# Fitting a minibinder to a DeoR family regulator

The binder covers an exposed strand edge, a neighboring helix and arginine-bearing loops on a DeoR family transcriptional regulator from a Syntrophomonadaceae bacterium. All structures and binding effects here are computed, not measured.

Target sequence: MARPGKLQRHQRLLEELRANPFLTDEELAKCLGVSIQTIRLDRMELDIAELRERMKSLASNLLHGEQFIQGYRVLGELVEAEPGKHTYSLLTISPEMVVSRTGVARPYFMVAQAHTAALQIFPEPDEVFTSSANVKFLRPVRVGEKLLASAELVETKENRHRIKVITRVGQEIVFRATFHIYMNPI

Starting minibinder, 87 residues: EKTYTVTEFEPSQDDDEKILTFKAEDDDGNEVTLAIYFEDGGYEMEFDFENPDALEFLEFLDIEYDPETNTVTVEFGGETFEATFEQ

Backbone model:
């Protein structure tokens, strides 16, 4: 049986990693007021992998084909993330993503890339719910263009979050989106 | 697999606004409504993610806007719908 202080520390450690899964052992030690060695022992007892392994696990979904968050297909490669703040997603438009007659990218792919990037701001994207979106297509996008979607949490009121996404080809803005996302009521 | 039936394709133009309302109904009678606003060679949409989920619906919808002819073409489920706005 674990001592009361240890049980409380384990609960706090799990809470901190739920809020930010990218915390290092050093950051956890500072947060919980214990040594780094104590954090490492706690992780081993809780069966929590070191940060490098957790990062590989979060990134590995792209290596196994199609992936989904809340039933939405994950679209775009997540190239940078700061949990609770922003994400960056890269997508190259392929021939399957365009209207064959015009070579113009179908609206679905740009919206899906932006929505995926917005959901990935949250440490547990399966625990949030998107209610609405407003999107704007500024120009046609064609095969071979590389889309960088930049999602940012810009406002939080209670449990409702507003995410702004800007998609660029080079320096040119080609698409904008606003999503309203809130915690799944459990 | 859900099936959708198009129930409305309505272009409207009121002063400076060019609007297309597109509605479809799923097998359970739930309605998806997309309001699409056209300007500056591009377009804007608003939609819900509730019931039914409009993002899933977009997988079957293609939109082409030609600002030279002021013509919108929508393709959905193998059907083609077209509207021309007044300059």
């Amino acid at each position: 049986m674990a001592r009361p202080g240890k049980l409380q520390r384990h609960q706090r450690l799990l809470e901190e990693l739920r809020a930010n899964p990218f915390l290092t052992d050093e950051e956890l030690a500072k947060c919980l007021g214990v040594s780094i060695q104590t954090i490492r022992l706690d992780r081993m007892e809780l069966d929590i992998a070191e940060l490098r392994e957790r990062m590989k696990s979060l990134a590995s979904n792209l290596l196994h084909g199609e992936q989904f968050i809340q039933g939405y297909r994950v679209l775009g490669e997540l190239v940078e993330a700061e949990p609770g703040k922003h994400t960056y997603s890269l997508l190259t438009i392929s021939p399957e993503m365009v209207v064959s007659r015009t070579g113009v990218a179908r609206p679905y792919f740009m919206v899906a890339q932006a929505h995926t990037a917005a959901l990935q701001i949250f440490p547990e994207p399966d625990e949030v719910f998107t209610s609405s979106a407003n999107v704007k297509f500024l120009r046609p996008v064609r095969v071979g263009e590389k889309l960088l979607a930049s999602a940012e949490l810009v406002e939080t009121k209670e449990n409702r979050h507003r995410i702004k996404v800007i998609t660029r080809v080079g320096q040119e803005i080609v698409f904008r989106a606003t999503f309203h996302i809130y915690m799944n009521p459990i | 697999e859900k099936t959708y039936t198009v129930t409305e394709f309505e272009p409207s133009q009121d002063d400076d606004e060019k609007i297309l309302t597109f509605k479809a109904e799923d097998d359970d009678g739930n309605e998806v409504t997309l309001a699409i606003y056209f300007e500056d060679g591009g377009y804007e949409m608003e939609f819900d993610f509730e019931n039914p989920d409009a993002l899933e619906f977009l997988e079957f919808l293609d939109i082409e806007y030609d600002p030279e002819t002021n013509t919108v073409t929508v393709e959905f489920g193998g059907e083609t719908f077209e509207a021309t706005f007044e300059q």

Binder Y43, M45, F47 and F49 pair their backbones with target F137, V135, A133 and S131. Binder L55 and L58 lie against the target helix, while acidic side chains meet target R73, R101, R106 and K136.

Each variant is built from, and compared with, the best design so far. Changed residues are always the binder's, and the partners they touch are the target's.

## E50Q, L58E and E59Q

Loop residue E50 touches target F129. In the binder helix, L58 meets Y108 and V111, and E59 bonds with R73, R106 and Y108. The variant ranks far lower. The pose shifts, neither glutamine holds a contact, and E58 keeps only Y108. Charge may suit this nonpolar patch poorly.

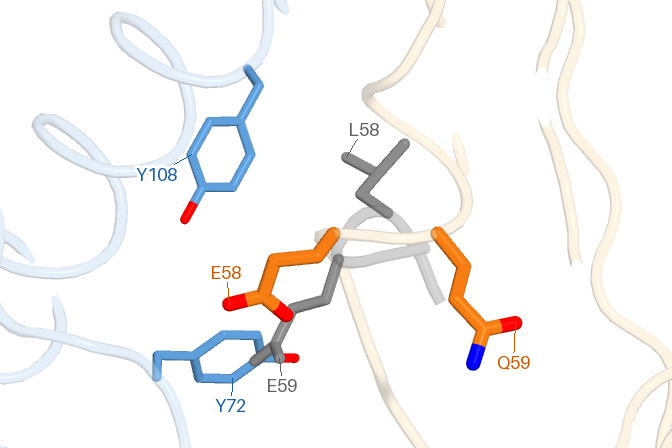
L58E and E59Q near target Y72 and Y108, with the old binder overlaid on the new pose, old side chains gray, new ones orange and target residues blue. Here and below, any dashes link polar atoms that lie close in one sampled model; the text follows the consensus of the predictions, so the two can differ.

## F49L and E59A

Loop residue F49 nestles among target Y72, H115, F179 and T130 through A133; E59 forms a salt bridge with R73. Predicted affinity is lower. L49 keeps only T130, A133 and F179, and A59 loses the bridge. Either loss could be responsible.

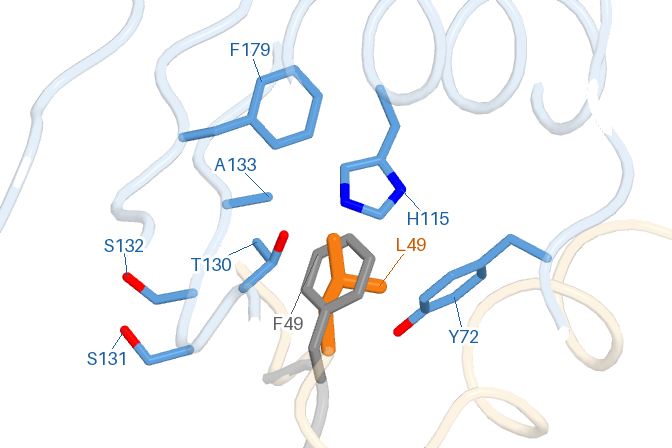
F49L amid target Y72, H115, T130, A133 and F179.

## E39F and L55F

Strand residue E39 pairs with target K136, and helix residue L55 touches Y72, Y108, V111 and H115. The modelled interaction gets weaker. F39 trades the salt bridge for contact with L138, while F55 keeps leucine's partners. Lost charge pairing or added bulk may be the cost.

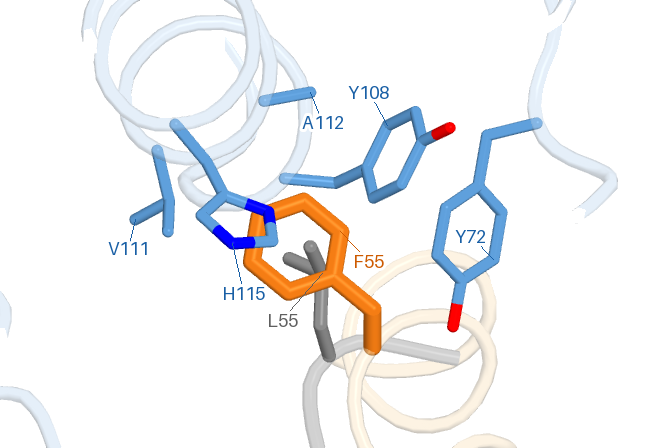
L55F beside target Y72, Y108, V111 and H115.

## F49V, L55R and E59L

F49 and L55 share target Y72 and H115, while E59 pairs with R73. This variant scores far below the start. V49 loses most of phenylalanine's contacts, and L59 the salt bridge. R55 gains hydrogen bonds, but these may not repay placing a charge where leucine touched V111.

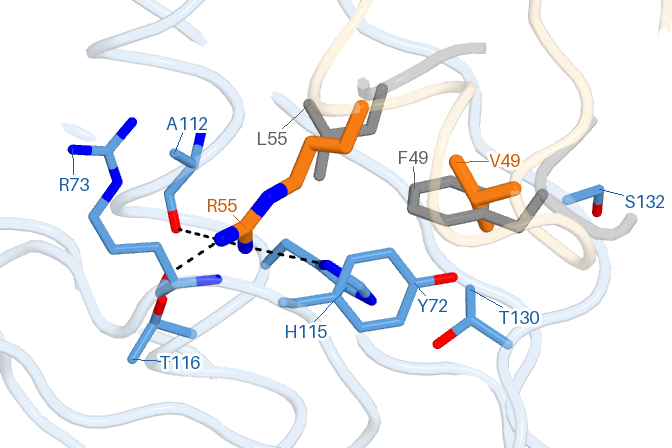
F49V and L55R near target Y72, R73, A112, H115 and T130.

## D53E, L55V and L58F

In the helix, D53 hydrogen-bonds to target Y72, and both leucines cover Y108 and V111. The result ranks lower. E53 disengages and V55 reaches only Y72, although F58 adds P107. Similar chemistry apparently cannot substitute for matching size and shape.

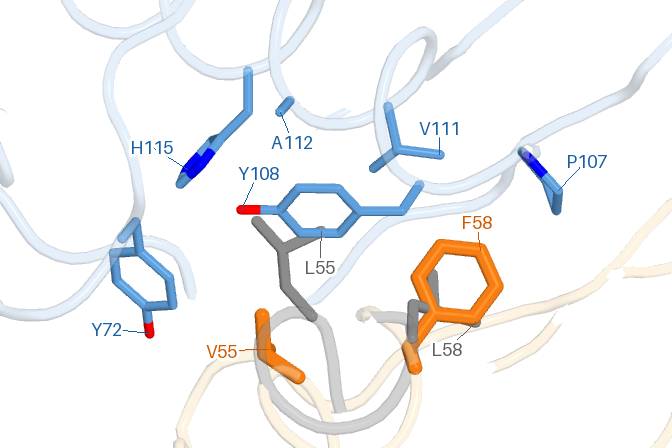
L55V and L58F with target Y72, P107, Y108 and V111.

## F49M, E59K and D62S

F49 fills the pocket by target Y72, H115 and F179; E59 and strand residue D62 form salt bridges with R73 and R106. Predicted affinity is higher, and all three changes carry forward. M49 keeps the pocket and adds a backbone hydrogen bond to Y72, which binder P52 now touches too. Flexible methionine may let the loop settle, offsetting the lost bridges and K59's like charge near R73, but no change is isolated.

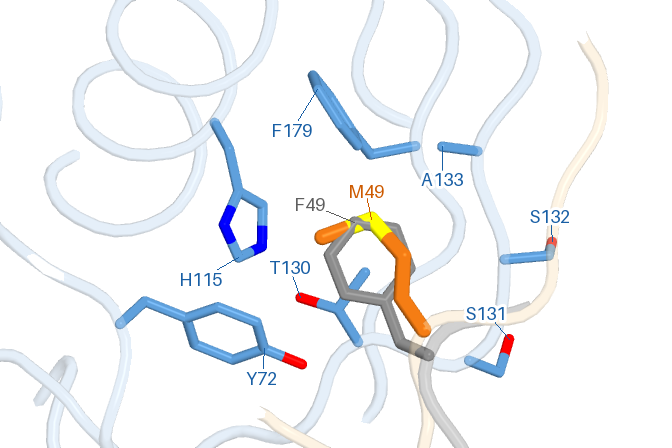
F49M among target Y72, H115, S131 and F179.

## M49L and K59E

M49 occupies that pocket, and K59 lies near target R73. The variant scores below the best design so far. E59 restores the salt bridge, but L49 no longer rests against Y72, H115 or S132. Branched leucine again seems a poorer fit.

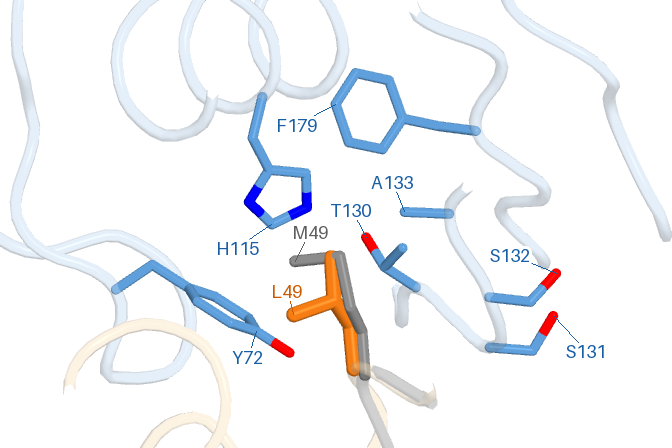
M49L with target Y72, H115, S132 and F179.

## E44A, E46Q and E50S

Strand residues E44 and E46 hydrogen-bond to target N134, and E50 touches S131. Predicted affinity is about unchanged. Those hydrogen bonds vanish, leaving A44 against K136, Q46 against N134 and S50 against F129. The side-chain bonds to N134 look dispensable.

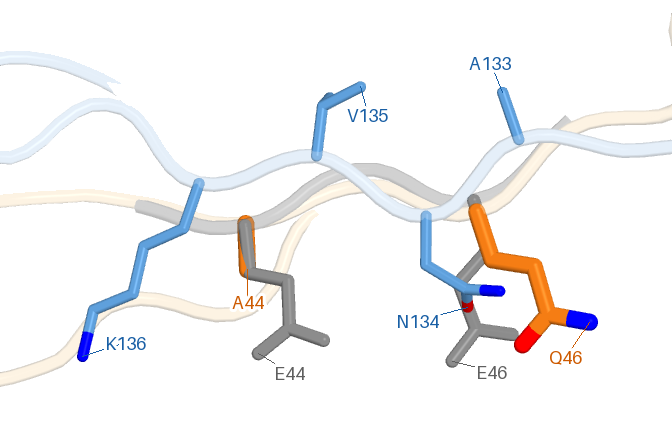
E44A and E46Q along target A133 through K136.

## Y43N, P52G and S62K

Strand residue Y43 lies against target F137 and pairs with its backbone. Helix residue P52 touches G71 and Y72; S62 grazes R106. The modelled interaction gets much weaker. The pose shifts, and although K62 meets R106, N43 and G52 hardly engage. Losing tyrosine's ring and proline's rigidity may loosen both ends of the paired strand.

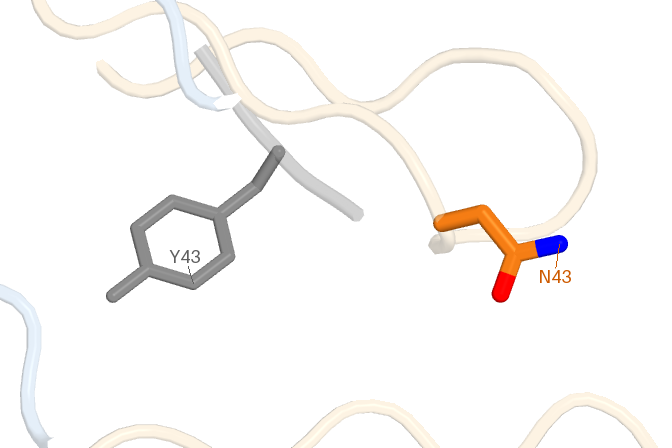
Y43N, with the old binder overlaid on the new pose and no target residue near enough to draw.

## Y43H, P52Y and L61S

Y43 holds target F137, P52 meets G71 and Y72, and strand residue L61 skims R106 and P107. This combination ranks lower. In a shifted pose, Y52 reaches the pocket by H115 and F179, H43 loses its backbone pairing, and S61 stays marginal. The new pocket contacts seemingly fail to offset the disturbed strand pairing.

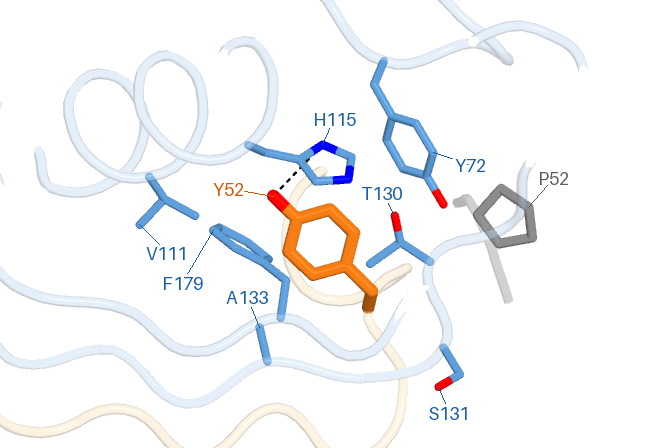
P52Y near target Y72, H115 and F179, with the old binder overlaid on the new pose.

## G41W, L61D and S62Y

Loop residue G41 only brushes target L138 and R139, as L61 and S62 do R106. Predicted affinity is far lower. Yet W41 covers F137 through P140, D61 pairs with R106, and Y62 meets T102. The cost may lie elsewhere: binder M49 loses its bond to target Y72, and binder L55 leaves target Y108.

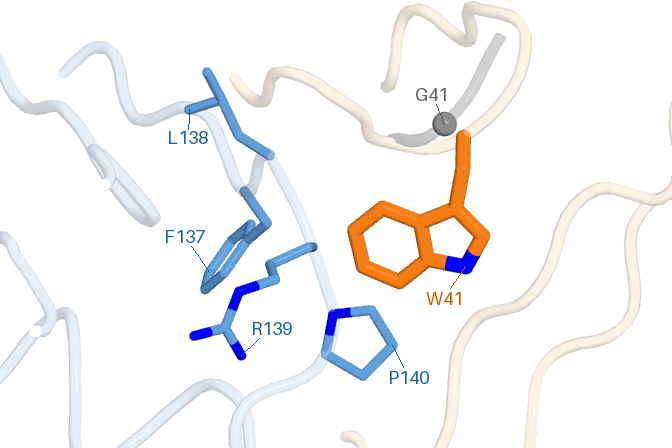
G41W against target F137 through P140.

## E39W, E44S and M49T

E39 pairs with target K136, E44 bonds to N134, and M49 fills the pocket. The variant ranks far lower. W39 and S44 lose those bonds, and T49 merely grazes S131. Since an earlier variant tolerates losing E44, the vacated pocket and lost salt bridge are likelier causes.

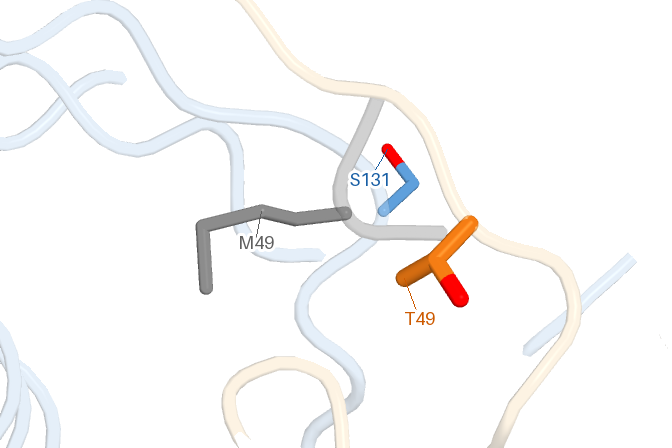
M49T beside target S131, with the old binder overlaid on the new pose.

## M49R, P52L and K59E

M49 sits in the pocket, P52 against target Y72, and K59 near R73. The variant scores about level with the best design so far. R49 leaves the pocket but keeps the backbone bond to S131, L52 touches T130, and E59 pairs with R73. These may compensate, though the contacts do not fully explain the tolerance.

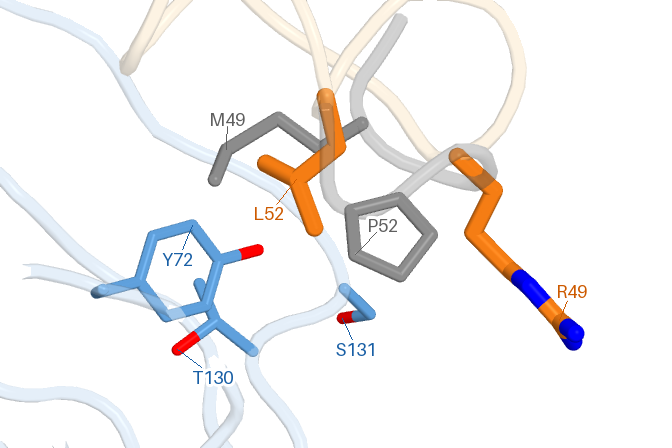
M49R and P52L near target Y72, T130 and S131, with the old binder overlaid on the new pose.

## G41D and E46Q

G41 skims target L138 and R139, while E46 hydrogen-bonds to N134. The ranking hardly moves. D41 gains a salt bridge to K136, while Q46 and binder E44 lose their bonds to N134. The effects may be small or may cancel.

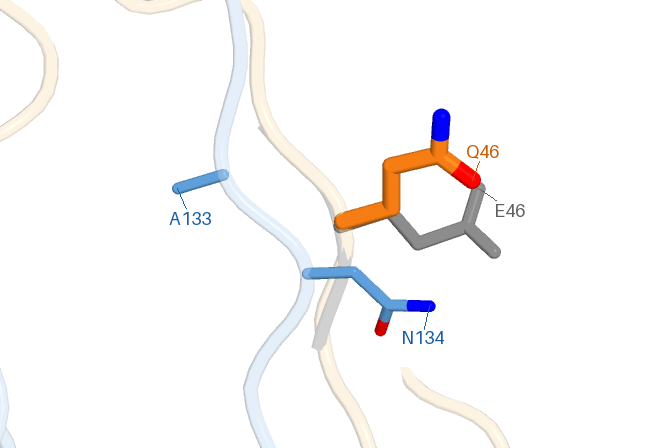
E46Q next to target A133 and N134.

## E56D and E75I

Helix residue E56 has no lasting contact; strand residue E75 pairs with target R101. The modelled interaction stays about as strong. D56 remains unengaged and I75 only brushes V99 and R101. That bridge seems expendable, perhaps because binder E64 can also pair with R101.

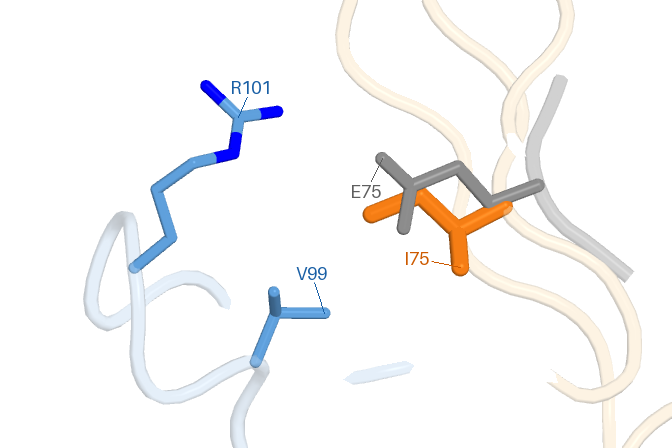
E75I near target V99 and R101.

## Y43V, M49Q and E50H

Y43 rests on target F137, M49 fills the pocket, and E50 touches S131. Predicted affinity is much lower. V43 keeps only its backbone bond, Q49 loses both the pocket and the S131 pairing, and H50 finds no partner. Loosening both ends of the strand probably accounts for this.

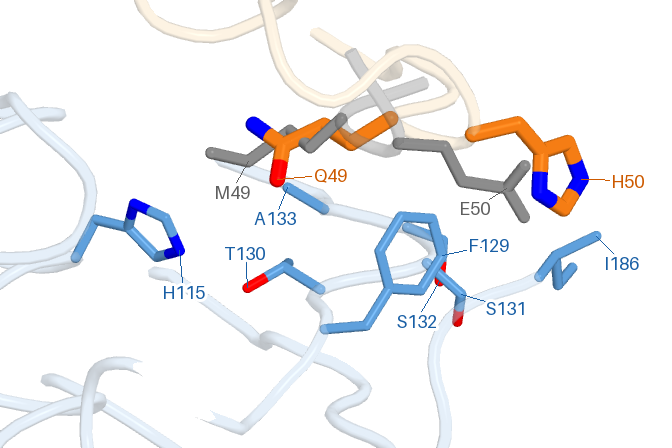
M49Q and E50H near target H115 and F129 through A133.

## A35L and G41D

Strand residue A35 has no stable target contact, and G41 grazes L138 and R139. The variant ranks higher, and both changes are kept. D41 again pairs with K136, while L35 stays off the interface. Because G41D brings no gain alongside E46Q, the bridge alone cannot take the credit; leucine might help by firming the binder's fold.

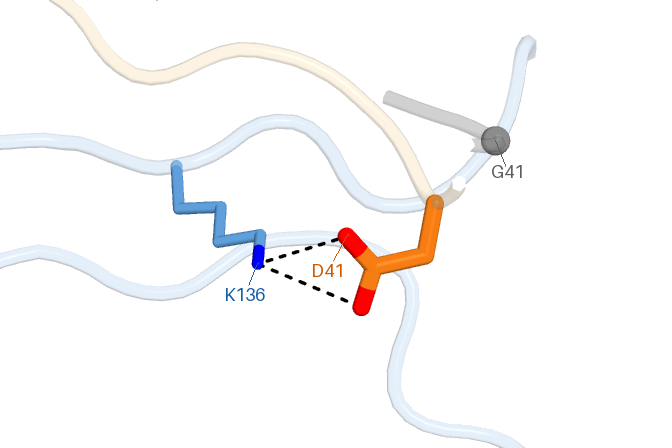
G41D beside target K136.

## The resulting design

The best design overall carries A35L, G41D, F49M, E59K and D62S. It ranks far higher than the start, with a confidently predicted interface.

Final sequence: EKTYTVTEFEPSQDDDEKILTFKAEDDDGNEVTLLIYFEDDGYEMEFDMENPDALEFLKFLSIEYDPETNTVTVEFGGETFEATFEQ

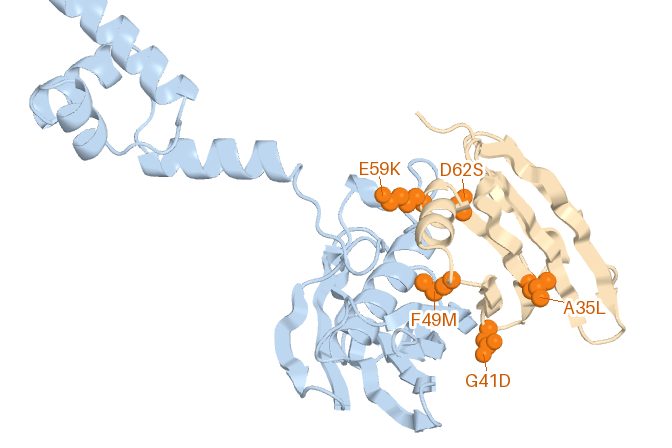
The final complex, with the target pale blue, the binder pale orange and changed side chains as orange spheres.

## What this target wants

The predictions favor a binder that pairs its backbone along target S131 to F137 through positions 43, 45, 47 and 49. They favor tyrosine at 43, against target F137, and methionine at 49, reaching target Y72, H115 and F179. Leucines at binder 55 and 58 suit target Y108 and V111, and acids at 39 and 41 complement target K136. Side-chain bonds from binder 44, 46 and 75 appear optional.

The predictions disfavor leucine, valine, threonine or glutamine at 49, although arginine is tolerated in one combination. They also disfavor replacing Y43, putting aromatics at 39, and charging or resizing the helix leucines. Because changes come in groups, these preferences remain inferences, but new contacts are repeatedly predicted to be a poor trade when they disturb the strand pairing or helix packing.